Mutating a minibinder against a Kocuria PIN domain-containing protein

The target is a PIN domain-containing protein from Kocuria: MDLLLDRSVLLGVRTPERCPELAEVLRRHGHRRLFLPATVLGELLAERPDETLWAEQLELRFPGRVLPADAAVARAWGTLAATAAADPLAGLTAATALVHGLTVLTAEPGRYAGTGAPVLDASPARR

The starting minibinder is: MLEEKIREIVGTKNEKYMKILIEYFKAFIKEKKKISREELFEHVFISVGNIEKAEKMVDYIKSQ

Structure prediction before any mutation:
Amino acid sequence: MDLLLDRSVLLGVRTPERCPELAEVLRRHGHRRLFLPATVLGELLAERPDETLWAEQLELRFPGRVLPADAAVARAWGTLAATAAADPLAGLTAATALVHGLTVLTAEPGRYAGTGAPVLDASPARR
Amino acid sequence: MLEEKIREIVGTKNEKYMKILIEYFKAFIKEKKKISREELFEHVFISVGNIEKAEKMVDYIKSQ
């Protein structure tokens, strides 16, 4: 299964030396293709509004890999009603993964509990 | 040498992170299956978080 990168992963790559676990997971899964949910671009800019150029480079450098929140994703999101109500952006990421047959790569695996989306945990191990 | 050039391009003082990246990028150099420049860039960019370093690293990997 290929990987869908969430906000926690994309924030982590801005300070990659602080997140060696992410680098290790990416190394082990370097044969998999990487996708972005389109909503992650908004999440990044909301968190780091001064990083517009970096967010634009993500979009330019992932041609065909930024997956839209289209009608199929929206319908899948509706079936995740509990998650959609509590954490709407996690719900949209999970719905994107379910629609496209992807595994969510995340440092925040608890965000996706109960969604049914496959998750690959990149969070720090207990140190 | 491969490791020395990778260290030069990445330029981090975090040795644990550096060692992970060295193994990662060496695997791309030694991979027998084709990987497109675009797909390689995606992996390298996500790993280093810097566009200029990623472009240099992709150029180096593809030149090997």

Every structure and change in binding described here is computed rather than measured.

1. Problem: What is the verdict on the binder mutations H43Y+S47D: tighter, looser or the same? Solution: Looser, by prediction. In the starting binder's helix 3, H43 hydrogen-bonds to the target backbone at G30 and R32, while S47 grazes target P16 and L26. The candidate cannot be placed reliably on the target. Losing histidine's bonds may be the cause, but the two mutations cannot be judged separately.

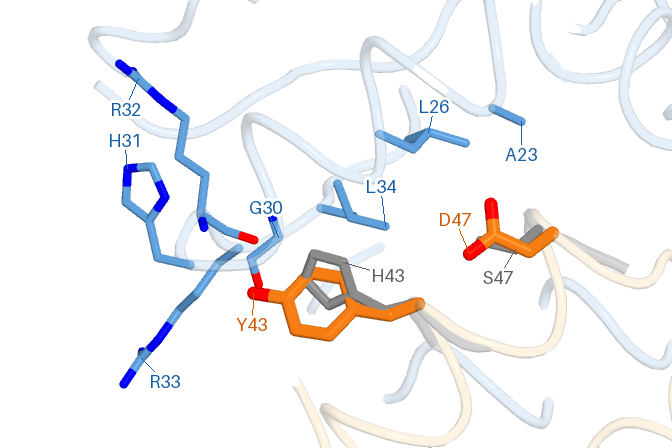
H43Y+S47D is overlaid on the earlier pose near target L26, G30, R32 and L34, with old side chains gray, new ones orange and target residues blue. Each close-up shows one of several predicted models, with close polar atoms joined by dashes; only those that persist from model to model count as bonds in the text.

2. Problem: Should we worry about F45G? Solution: Yes, binding is predicted to worsen. Binder F45, in helix 3, rests against target W54 and L58, and with glycine the binding arrangement becomes uncertain. Removing the ring probably sacrifices hydrophobic contact, and glycine may also loosen the helix.

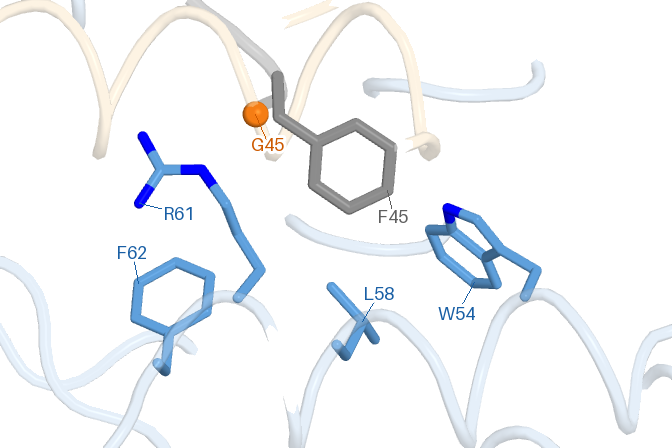
F45G is shown with target W54, L58, R61 and F62.

3. Problem: What happens if we go with N14H+G49L? Solution: Predicted binding gets weaker. Both positions lie in binder loops: N14 hydrogen-bonds to the backbone of target E17, and G49 skims target V13, R14 and W54. No dependable complex emerges, so a lost bond and crowding by leucine both remain possible explanations.

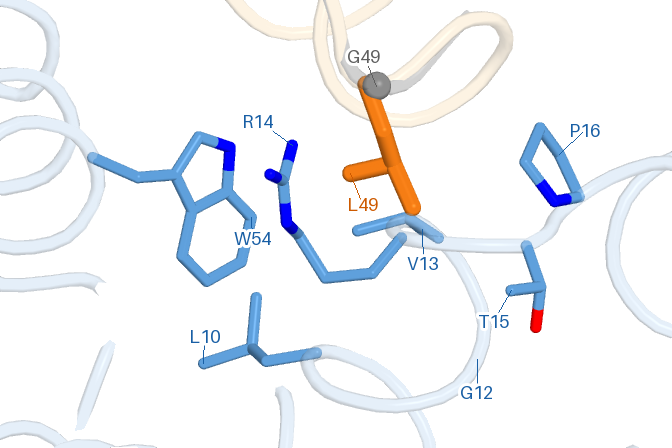
G49L is overlaid on the earlier pose near target V13, R14 and W54.

4. Problem: How would you summarise the consequence of G49I? Solution: Reduced binding is expected. Binder G49 now changes alone, and again the placement is unreliable. The loop may need glycine's backbone freedom, or a bulky side chain may fit poorly beside target V13, R14 and W54.

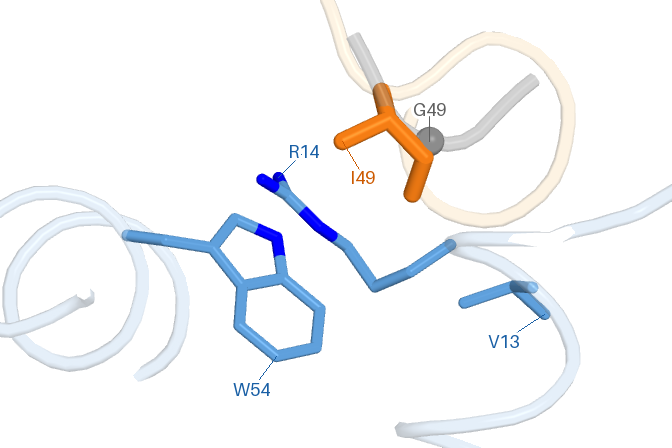
G49I is shown with target V13, R14 and W54.

5. Problem: Is I20E+Y24W harmful or helpful to the complex? Solution: Harmful, as modelled. In binder helix 2, I20 lies against target P20, A23 and E24, while Y24 meets target L26, R27 and G30 and hydrogen-bonds to that leucine's backbone. The new contacts are uncertain. Glutamate could repel target E24, and tryptophan lacks tyrosine's hydroxyl, so either might contribute.

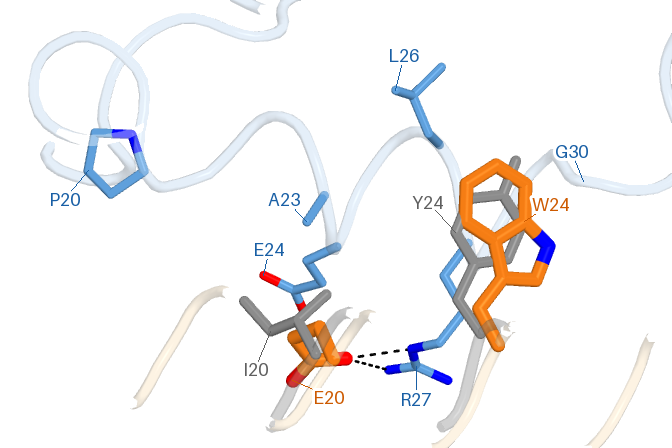
I20E+Y24W is shown with target P20, A23, E24, L26, R27 and G30.

6. Problem: Does H43D make binding tighter, looser or the same? Solution: Looser, the prediction says. Binder H43 touches target L34 as well as bonding to the target backbone at G30 and R32. Aspartate yields no trustworthy arrangement, perhaps because a short, negative side chain cannot reproduce that fit. The starting design is still the running best.

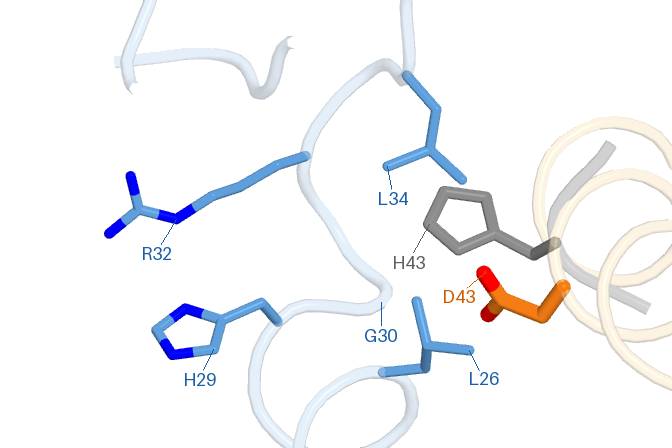
H43D is shown with target G30, R32 and L34.

7. Problem: Is F41D cause for concern? Solution: No, it is predicted to enhance binding greatly. Binder F41, in helix 3, leans on target R61, whereas aspartate forms a salt bridge with it. Binder F45 also gains contact with target Q57 and R61. The gain may reflect the charge pairing, the neighbouring ring's new contacts, or both. This candidate becomes the running best.

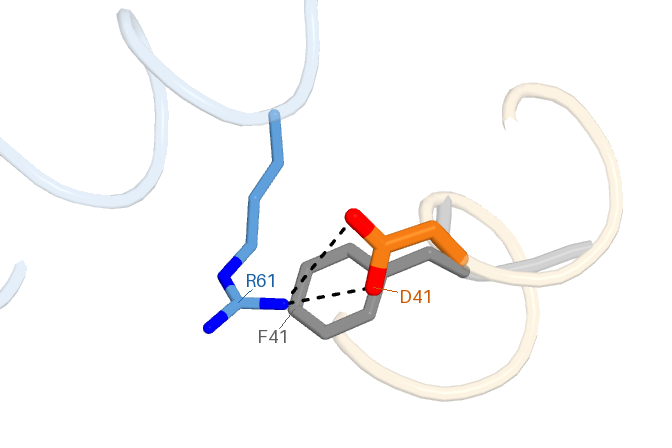
F41D is shown beside target R61.

8. Problem: What happens to binding with D41E? Solution: Very little; the prediction is roughly unchanged. The longer glutamate loses the salt bridge and only brushes target R61, while binder E42 gains a bridge to target R33. One pairing may offset the other, or the original bridge may matter little. The running best keeps D41.

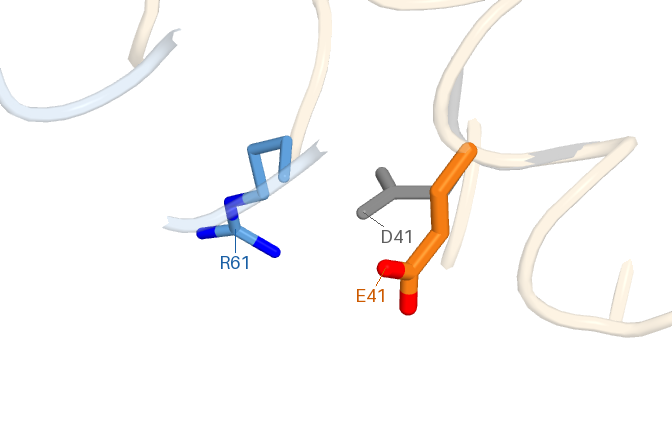
D41E is shown beside target R61.

9. Problem: What, in brief, is the consequence of I6V+D41F? Solution: Enhanced predicted binding. Binder position 6, in helix 1, has no lasting target contact with either side chain. The restored F41 lies against target R61 in place of the salt bridge, and binder I46 gains target V13, while binder E23, F45 and G49 lose their links to target R27, Q57 and R14, respectively. This new running best differs from the start only by I6V, so valine appears beneficial, although its own contacts cannot explain why.

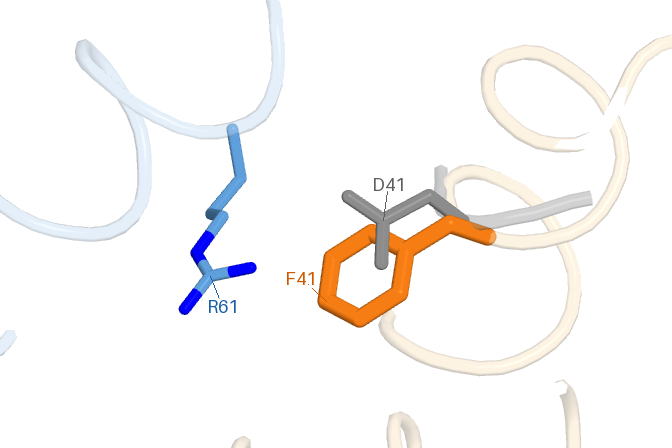
D41F is shown beside target R61.

10. Problem: Does F28V help or harm the complex? Solution: It is predicted to harm it severely. Binder F28, in helix 2, hardly reaches target G30, yet with valine no reliable complex is found. So faint a contact explains little; the ring may instead support the binder's own fold.

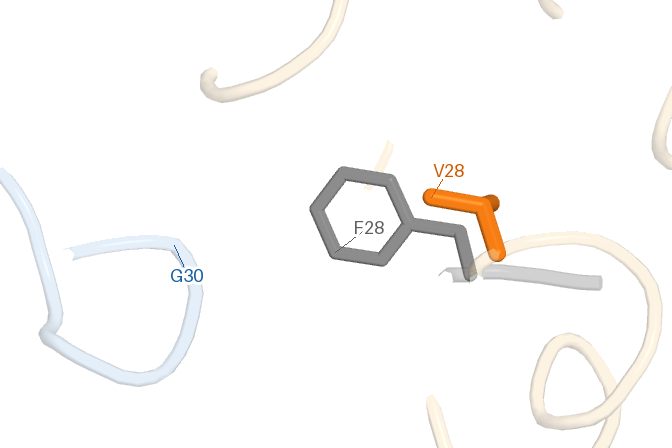
F28V is shown beside target G30.

11. Problem: What is your verdict on T12N+Y17K: tighter, looser or the same? Solution: Far looser, as computed. Binder Y17, in helix 2, covers target P16, E17 and A23, but lysine keeps only the proline. In the nearby loop, T12N gives up a glancing contact with target E17. Binder N14 also loses its bond to that glutamate's backbone, and binder K16 leaves target P20. The ring may hold this patch together, though neither mutation is tested alone.

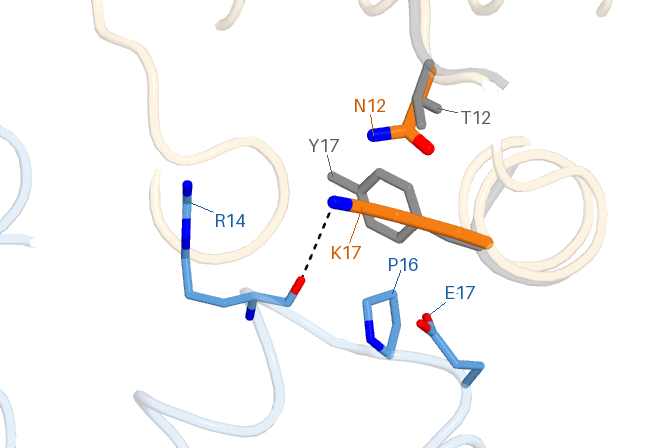
T12N+Y17K is shown near target R14, P16 and E17, with the old binder overlaid on the new pose.

12. Problem: Should Y24K worry us? Solution: Yes, binding is expected to weaken. In the running best, binder Y24 sits against target L26 and R27. Lysine retains only the arginine contact, and binder F45 loses target L58. A positive side chain beside an arginine is plausibly a poor substitute for a broad aromatic surface.

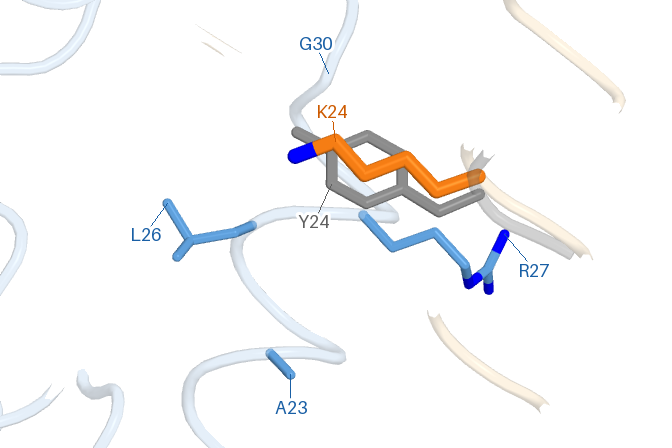
Y24K is shown with target A23, L26, R27 and G30.

13. Problem: What happens if we choose V44A? Solution: Predicted binding gets much weaker. Neither valine nor alanine at this position in binder helix 3 makes sustained contact with the target, so the interface offers no explanation. The smaller side chain may leave a gap within the binder.

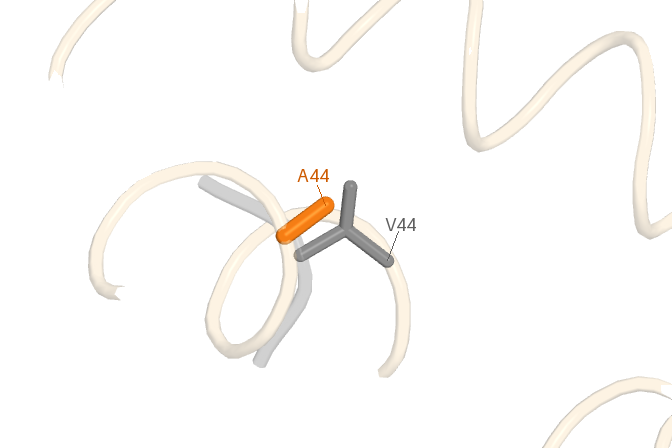
V44A is shown with no target residue close enough to draw.

14. Problem: How would you sum up F28I+E38I? Solution: Greatly reduced binding is predicted. F28I removes the faint contact with target G30, while E38I, in binder helix 3, turns a light touch on target P63 into a fuller one. Binder I20 loses target R27. Together with F28V, this suggests that the ring at binder position 28 matters, although E38I may share the blame.

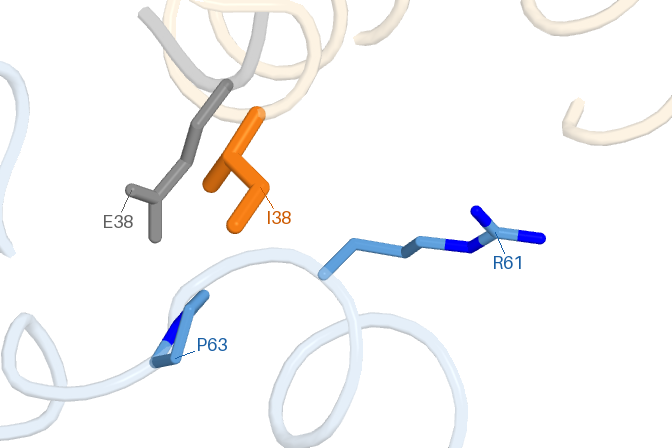
E38I is shown with target R61 and P63.

15. Problem: Is V48I+G49L harmful or helpful? Solution: Very harmful, by prediction. Binder V48, ending helix 3, grazes target V13 and P16, and isoleucine grazes only the latter. Leucine presses against target V13 and R14, which glycine scarcely reaches, but binder I46 loses its own contact with that valine. As with G49I, bulk in this loop may disturb how the helix sits, though V48I could contribute.

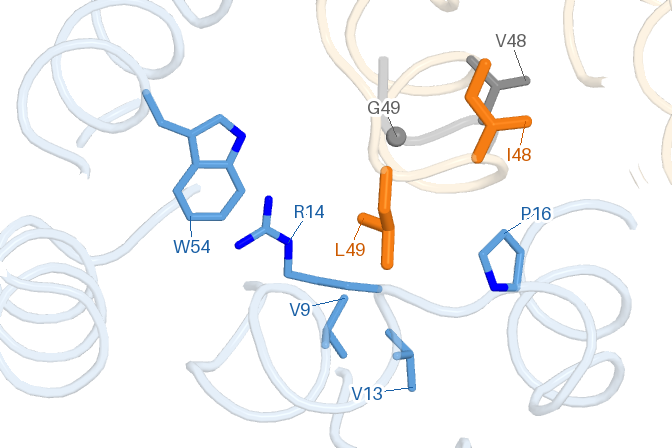
V48I+G49L is shown with target V13, R14, P16 and W54.

16. Problem: Is binding tighter, looser or the same with I46F? Solution: Looser, as modelled. Binder I46, in helix 3, nestles among target L5, V13, L26, L34 and F62. Phenylalanine loses target L26 but adds target L10, L36 and L58, and binder F41 gains target F62. The wider contact brings no benefit, perhaps because this hydrophobic pocket fits isoleucine's shape better than a rigid ring.

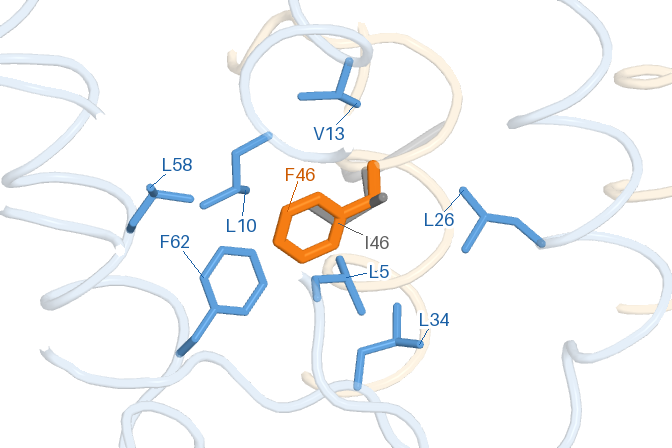
I46F is shown among target L5, L10, V13, L26, L34, L58 and F62.

17. Problem: Need we worry about E31N+E42Q? Solution: No, it is expected to strengthen binding. Binder position 31, in helix 2, has no persistent target contact before or after. In helix 3, binder E42 forms salt bridges with target R33 and R65; glutamine instead hydrogen-bonds to target R65 and the backbone of target R61, keeping contact with target F62. Binder H43 loses its bond to target G30. An amide, able to both donate and accept hydrogen bonds, may suit this site, but neither mutation can take sole credit. Both join I6V in the running best.

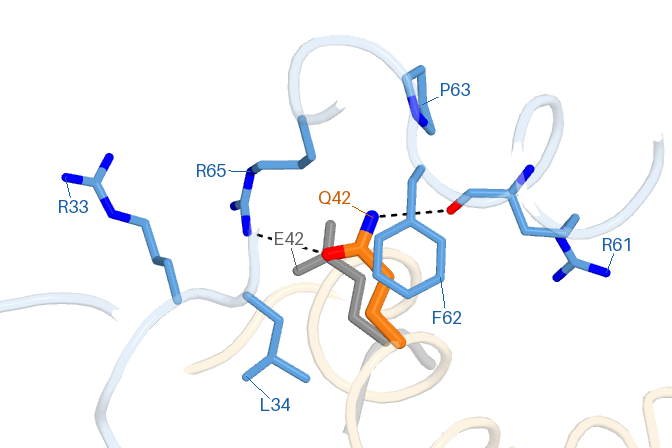
E42Q is shown with target R33, R61, F62 and R65.

18. Problem: What becomes of binding with Y17N+I20R? Solution: It is predicted to fall sharply. Asparagine only skims target P16, P20 and A23, where binder Y17 rests on target P16, E17 and A23. Arginine gains a salt bridge to target E21 and a bond to the backbone of target P20, but gives up isoleucine's contacts with target A23 and R27. Elsewhere, binder L21 gains target A23, binder G49 bonds to target R14, and binder I46 loses target L26. The new polar links apparently cannot repay the lost nonpolar contact.

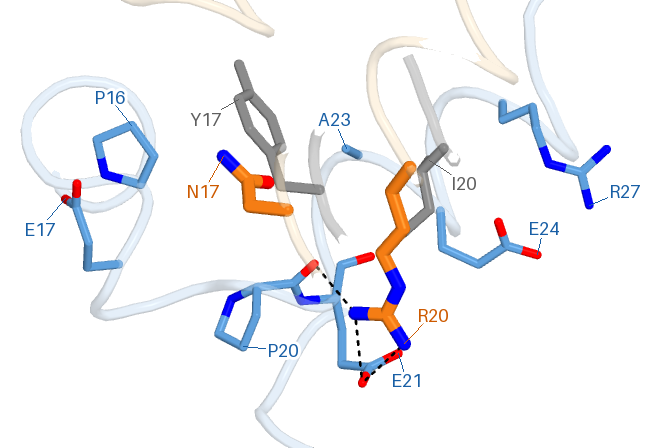
Y17N+I20R is shown with target P16, P20, E21, A23 and E24.

19. Problem: Is E38Q+I46Q helpful or harmful to the complex? Solution: Very harmful, the prediction says. Binder E38 lies against target P63, and binder I46 occupies the pocket around target L5, L26 and F62. The candidate has no credible placement. Burying a polar amide in that oily pocket is the likelier cause, though E38Q is not ruled out.

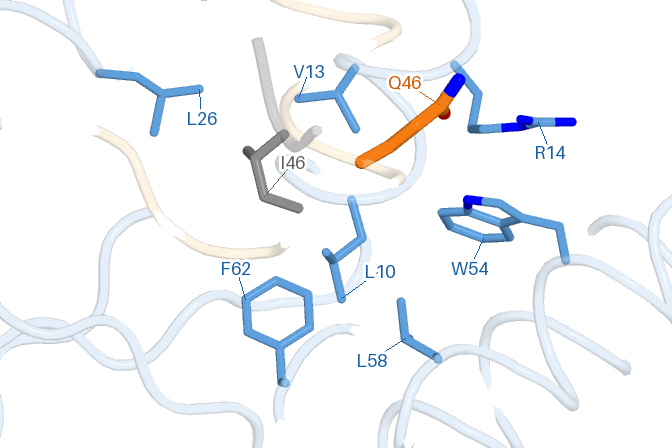
I46Q is shown with target V13, L26, L58 and F62.

The best design overall carries I6V+E31N+E42Q and is predicted to bind far better than the start, through a confidently modelled interface: MLEEKVREIVGTKNEKYMKILIEYFKAFIKNKKKISREELFQHVFISVGNIEKAEKMVDYIKSQ

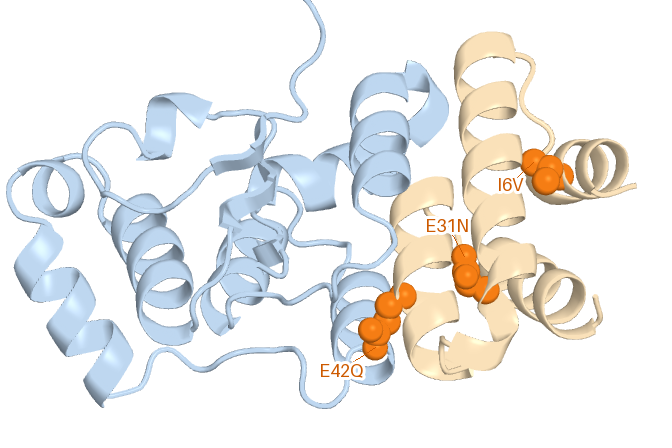
The final complex shows the target in pale blue, the binder in pale orange and the side chains changed by I6V+E31N+E42Q as orange spheres.

What, then, does this target want from a binder? The predictions favor a hydrophobic centre on binder helix 3, with isoleucine at 46 in the pocket of target L5, V13, L26, L34 and F62, and an aromatic ring at 45 against target W54 and L58. Around it they favor hydrogen-bonding side chains: binder H43 to the backbone of target R32, and binder Q42, tested only alongside N31, to target R61 and R65. Binder position 41 is more tolerant, accepting a ring or an acid beside target R61, which also pairs with binder E55.

On binder helix 2, the predictions favor aromatic Y17 and Y24 and aliphatic I20 across the target surface from P16 to R27. They also favor binder V6, F28 and V44, which have little or no target contact and may shape the fold. They argue against bulk at binder G49, charged or small polar replacements on the contact face of helix 2, and either a ring or an amide in place of binder I46.